The target is a cyclic-phosphate processing Receiver domain-containing protein: MLCIGRIFKLERESKMNVYMDDQRSCPFGYVSATTVECALQMVRNYDVNILSLDFNMGWRAKNGLDFVEAFCTEGLYVNEIHLHTNDVIGMHKMKQRMDKGKEEGEINPHLVVKYVGS

The starting design is a 66-residue minibinder: NMSEKEKKMEELKLKRSQTRGFANIVKRAIKKETSKEKTEQLKSILKSLEEEEKAVEKKMEEVAKQ

Predicted starting complex, target first:
């Protein structure tokens, strides 16, 4: 519900920023996506500038690697990806999958990935 | 209006910066980690990132020669 309403307001003036995290409050200027499915819907349907990703999205939930797999196989586009997770091993897996996607032509080879960590 | 050489060099510089940034995060994680198994895993990741950075720098040298 919140995803749709807030997206409409942001679309009028600038590309939106998305924060995918199941627990943390999203930063000012971001739209919250508390599940992988919500984040995918936002990227599929709107111009996303910065997409900030967690790895751990909760017990029995799809995680950040699941998001990156779908992002690559669907050929989705954002200007920049930030990895804001404390799970450095999960972060590396997401990096490796995106590197493969760039090399194989699934996604923009110029996609900027910024590693924020904790 | 950038040439193909200049575009390739900027792409390589960006990749180098991204790799260095992640390597720094891994180094800090190694310092904090108490598990021997996880430390070895993180060190392996760091080595892979350092090899990636060297490969990018070699490509940058090759591009610069053109």
């Amino acid at each position: 519900m919140l995803c749709i309403g807030r997206i409409f307001k942001l679309e009028r003036e600038s590309k939106m920023n998305v924060y995918m995290d199941d627990q943390r409050s999203c930063p000012f200027g971001y739209v919250s996506a508390t599940t992988v499915e919500c984040a995918l819907q936002m990227v599929r349907n709107y111009d996303v500038n910065i997409l900030s990703l967690d790895f751990n999205m909760g017990w029995r939930a799809k995680n950040g690697l699941d998001f990156v797999e779908a992002f690559c196989t669907e050929g989705l586009y954002v200007n920049e990806i930030h990895l804001h997770t404390n799970d450095v091993i999960g972060m590396h897996k997401m990096k490796q999958r995106m590197d493969k996607g760039k090399e194989e032509g699934e996604i923009n080879p110029h996609l900027v990935v910024k590693y924020v960590g904790s | 209006n950038m040439s193909e050489k200049e575009k390739k060099m900027e792409e390589l510089k960006l990749k180098r910066s991204q790799t260095r940034g992640f390597a720094n995060i891994v180094k800090r994680a190694i310092k904090k980690e108490t598990s021997k198994e996880k430390t070895e895993q993180l060190k392996s990741i760091l080595k892979s990132l350092e090899e990636e950075e060297k490969a990018v720098e070699k490509k940058m040298e090759e591009v610069a020669k053109q």

The site combines a target helix, bearing Val88, Ile89, Met91, His92, Lys95 and Asp99, with a strand running from Val113 to Tyr115. The binder's first helix sets Phe22 against both elements and Ile25 against Tyr115. Its second helix lays Gln41, Leu42, Ile45, Leu49 and Glu52 along the target helix.

All structures and binding outcomes here are computed, not measured. Each round makes one or more swaps in the template, the best binder so far.

Given Leu49Phe, the first variant is expected to fall short of the template in binding. Leu49 rests against target Lys95. The phenyl ring also reaches His92, but binder Phe22 trades Val88 and His92 for Val113 and Lys114, suggesting that the added bulk disturbs its seating.

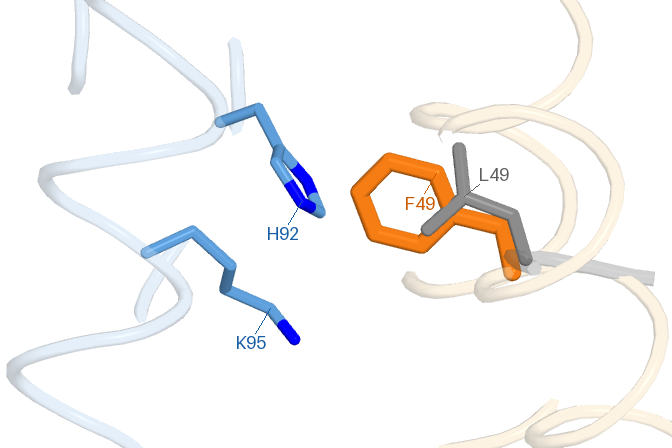
Leu49Phe is shown with the old side chain gray, the new one orange, and target His92 and Lys95 blue. Dashes in these pictures mark polar contacts in a single prediction; the description keeps to bonds found in a majority of the models.

What Glu52Met does, in the model, is reduce binding sharply. Glu52 forms a salt bridge with target Lys95, although it also lies near the like-charged Asp99. With methionine, no reliable bound arrangement emerges, so the attraction probably outweighs the repulsion.

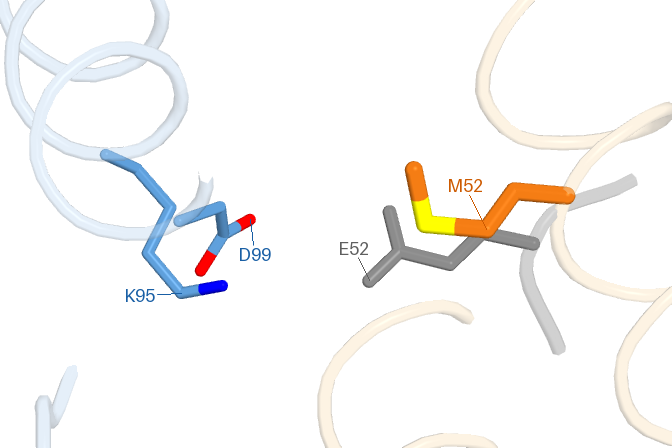
Glu52Met is shown with target Lys95 and Asp99.

According to the prediction, the variant with Leu14Val and Glu52Leu binds far worse than the template. Leu14, on the first helix, only grazes target Val112, while the second swap again removes the charge that pairs with Lys95. The binder cannot be placed with confidence. The missing bridge is the likelier cause, though Leu14Val may contribute.

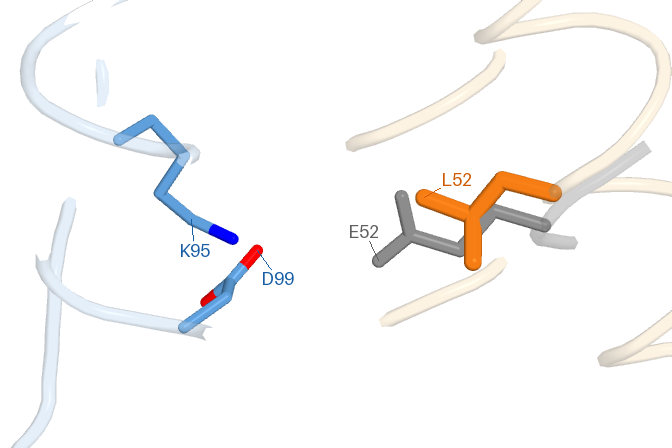
Glu52Leu appears beside target Lys95 and Asp99.

The combination of Gln18Asn, Ala55Gly and Lys58Arg is a predicted gain for binding. On the first helix, Gln18 merely brushes the target strand and its surroundings. Asparagine, one methylene shorter, hydrogen-bonds to the backbone of Val113 and lies against Lys114, while binder Glu11 gains a hydrogen bond to target His110. Positions 55 and 58 make no lasting contact before or after, so Asn18 is the plausible, though unproven, source. All three swaps enter the template.

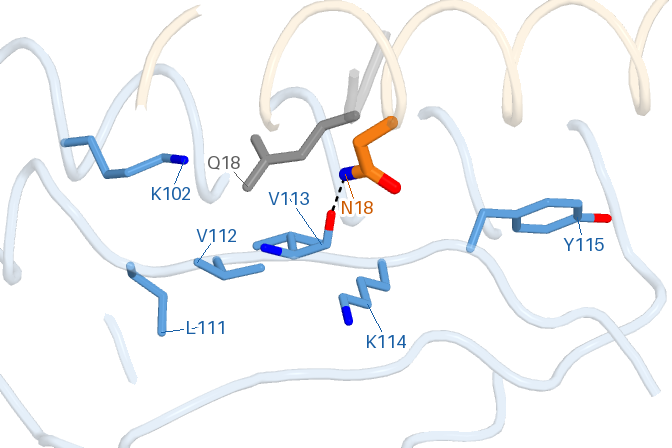
Gln18Asn is shown with target Lys102 and Leu111 through Tyr115.

Val26Arg is likely, by computation, to be very detrimental to binding. Val26, on the first helix, sits just within reach of target Val88. A long, charged side chain presumably fits this nonpolar spot poorly, and the variant finds no dependable placement.

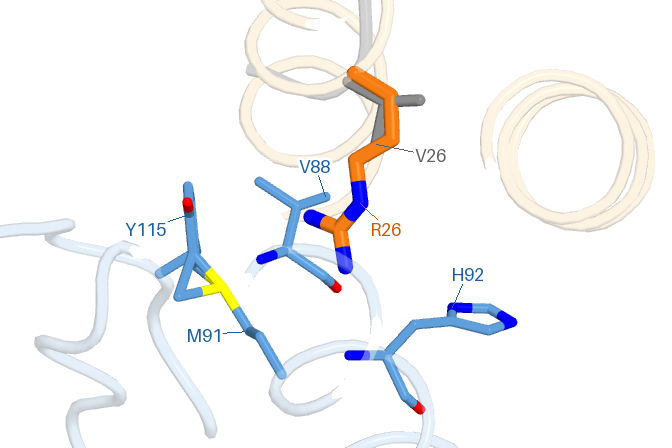
Val26Arg is laid onto the earlier pose, with target Val88, Met91, His92 and Tyr115.

Given Val26Phe and Leu49Asn, binding is expected to fall far below the template's. Phe26 reaches target Val88, Met91 and His92, but Asn49 gives up leucine's contact with Lys95, and binder Ile45 leaves target Ile89. Either swap could be responsible; more contact at one position need not improve the whole.

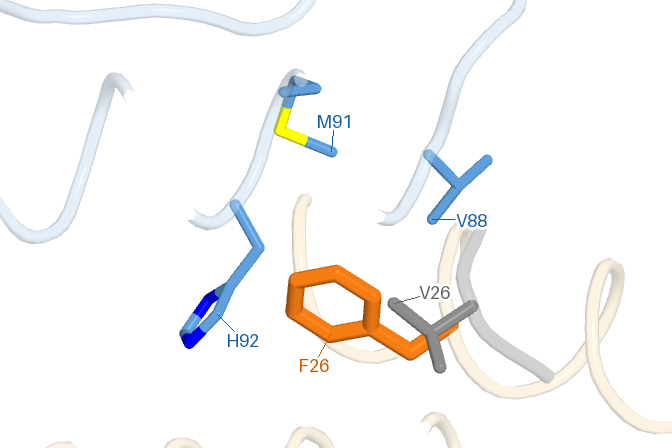
Val26Phe appears with target Val88, Met91 and His92.

The modelled effect of Asn18Tyr, Gln41Val and Ile45Thr is to reduce binding greatly. The round removes the amide that bonds to target Val113, shortens a side chain resting on Ile89, and puts a hydroxyl where Ile45 meets Ile89 and His92. No trustworthy complex results, and the blame cannot be divided.

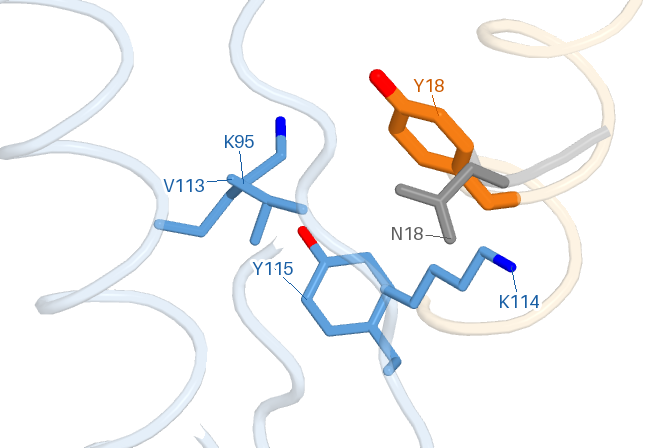
Asn18Tyr is shown with target Lys95, Val113, Lys114 and Tyr115.

According to the prediction, the variant with Phe22His and Ile25Arg binds much worse than the template. His22 keeps the contacts with target Met91, Lys95 and Tyr115, loses Leu83 and hydrogen-bonds to His92. Arg25 replaces packing against Tyr115 with hydrogen bonds to the backbone of Tyr115 and Val116. Polar groups must shed water to form such bonds, which may not repay the lost hydrophobic burial.

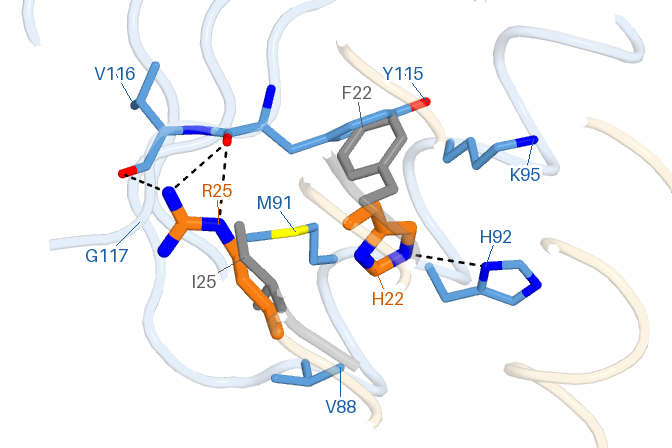
Phe22His and Ile25Arg are drawn among target residues including Met91, His92, Tyr115 and Val116.

Together, Ala29Met, Ser48Gln and Glu52Tyr are a heavy predicted loss for binding. Ala29 and Ser48, which lightly touch target Val88 and His92 respectively, both grow, and the binder's position becomes uncertain. Removing the salt bridge to Lys95 could suffice, as Glu52Met suggests, so the round says little about the other two swaps.

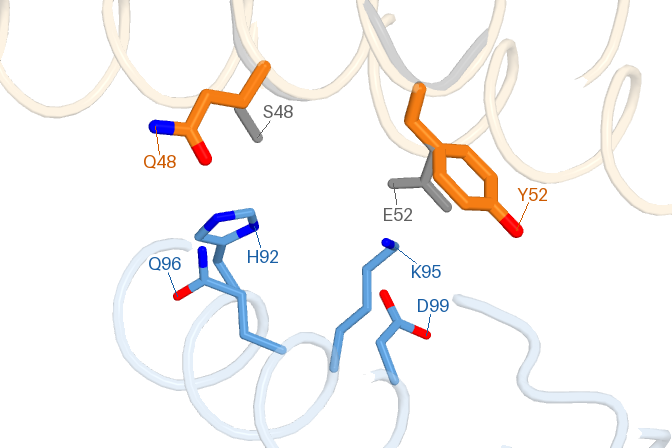
Glu52Tyr and Ser48Gln are laid onto the earlier pose, with target His92, Lys95, Gln96 and Asp99.

Asn18Asp with Phe22Asp is computed to be strongly detrimental relative to the template. Both carboxylates form salt bridges with target Lys95, but the binder shifts. The hydrogen bonds to Val113 and His110 disappear, as does the ring's packing against Met91 and Tyr115. Extra charge pairs appear to be a poor substitute.

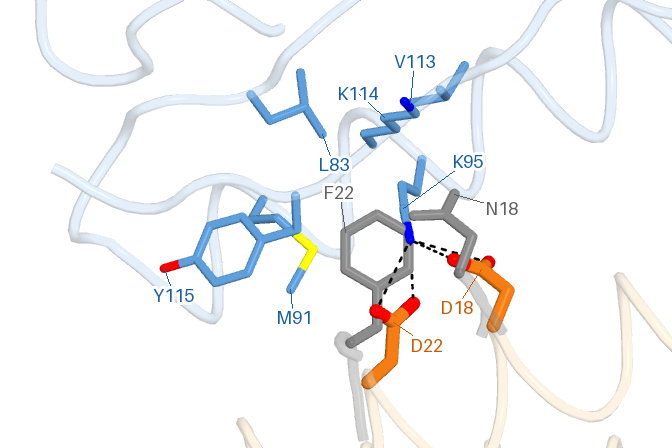
Phe22Asp and Asn18Asp appear among target residues including Met91, Lys95, Val113 and Tyr115.

Given Glu11Leu, the variant is expected to fall far short of the template. Glu11, early in the first helix, hydrogen-bonds to His110 in a target loop. Leucine cannot do so and keeps no steady hold on the target, which suggests that this edge prefers a polar partner.

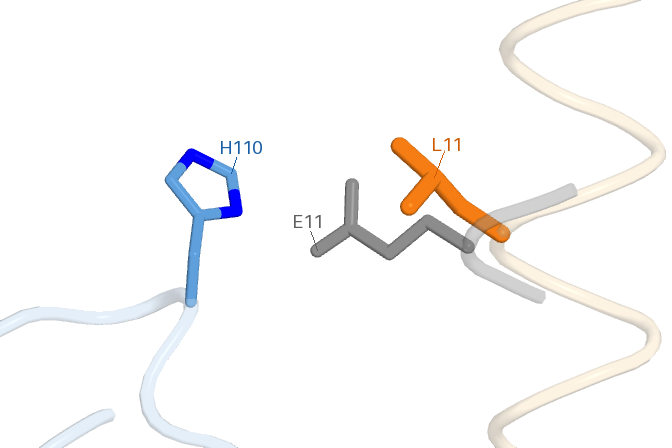
Glu11Leu is shown with target His110.

What Ala29Val does is boost predicted binding. Alanine scarcely reaches target Val88 from the first helix, whereas valine settles against it, and binder Val26 and Ile45 now join in. Two added methyl groups seem to complete a hydrophobic enclosure around Val88. The swap is carried forward.

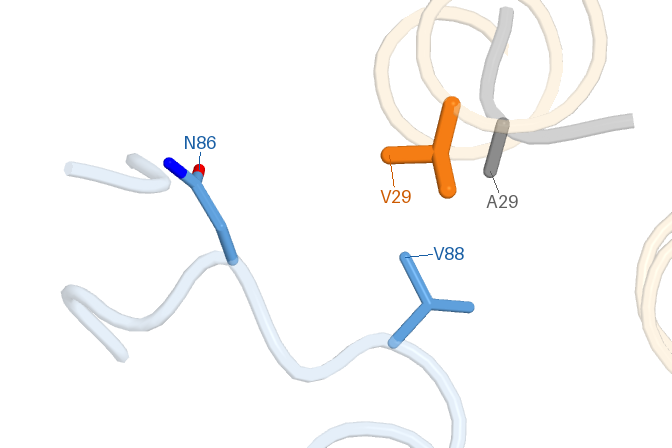
Ala29Val appears with target Asn86 and Val88.

According to the prediction, the Leu49Met variant binds far worse than the new template. Both side chains lie against target Lys95, so the contacts do not explain the drop. Methionine's greater flexibility is one possible cost.

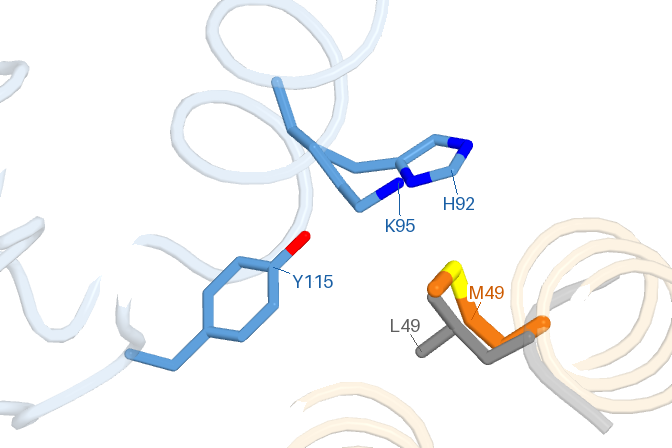
Leu49Met is drawn with target His92, Lys95 and Tyr115.

Gln41Lys with Glu50Gln is a computed gain for binding. Lys41 leans on target Ile89 just as glutamine does, and position 50 has no persistent contact in either form. The pair makes the binder more positive, but the contacts reveal neither the reason for the gain nor which swap supplies it. Both join the template.

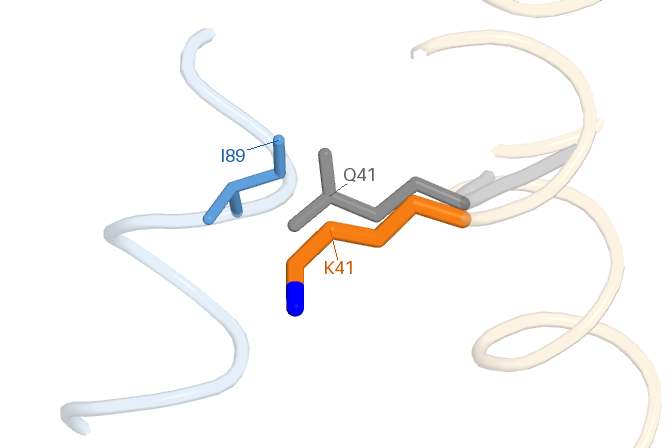
Gln41Lys is shown with target Ile89.

Val26Ala is likely, in the model, to benefit binding relative to the template. Alanine still meets target Val88, and binder Leu42 gains a contact with Ile89. With Val29 already covering Val88, a smaller neighbour may let the helices seat better, consistent with the poor showing of the variants bearing arginine or phenylalanine here. The swap is kept.

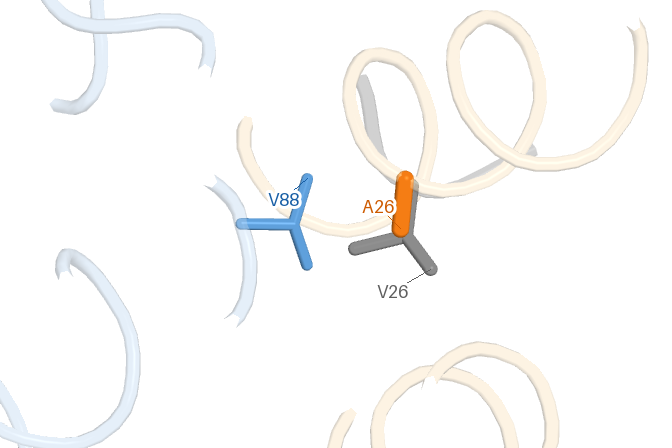
Val26Ala appears beside target Val88.

Given Glu11Gln, the variant is expected to roughly equal the template in binding. Glutamine loses the hydrogen bond and only skims target His110. Set beside the leucine result, this suggests that polarity matters more here than the charge or that particular bond. The template retains Glu11.

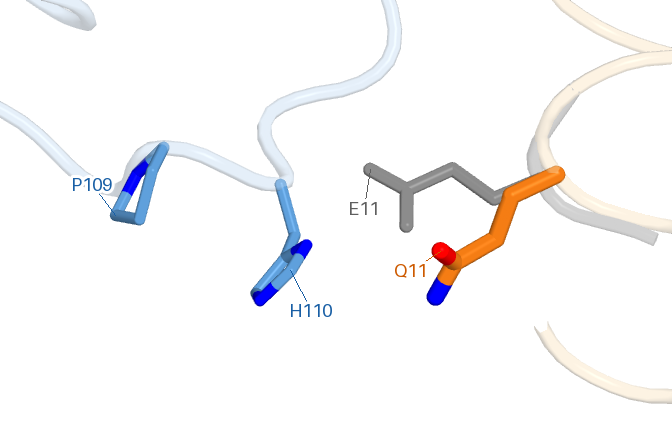
Glu11Gln is drawn with target Pro109 and His110.

The best design carries Gln18Asn, Val26Ala, Ala29Val, Gln41Lys, Glu50Gln, Ala55Gly and Lys58Arg. It has a confidently modelled interface and is predicted to bind far better than the starting design. Its sequence is: NMSEKEKKMEELKLKRSNTRGFANIAKRVIKKETSKEKTEKLKSILKSLQEEEKGVERKMEEVAKQ

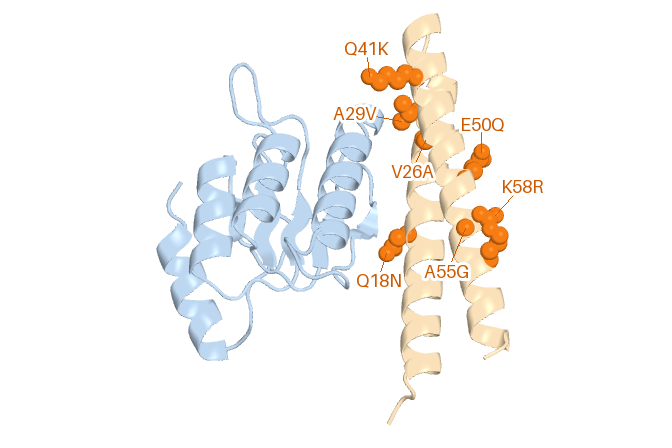
The final complex shows the target in pale blue and the binder in pale orange, with side chains that differ from the start as orange spheres.

Against this target, the predictions favor a closely fitted hydrophobic centre with polar edges. Binder Phe22 and Ile25 cover target Met91 and Tyr115. A small residue at 26 and valine at 29 surround target Val88 together with Leu42 and Ile45, which also join Lys38 and Lys41 against target Ile89. Target Lys95 is best served by leucine at 49 and glutamate at 52. Toward the strand and its loop, the favored designs have asparagine at 18, bonded to the backbone of target Val113, and a polar residue at 11 near His110.

The predictions disfavor uncharged replacements for Glu52, large side chains at 26, leucine at 11, and even a conservative change of Leu49. Polar replacements at 22 and 25, tried only in combination, also fare badly despite the hydrogen bonds or salt bridges they add.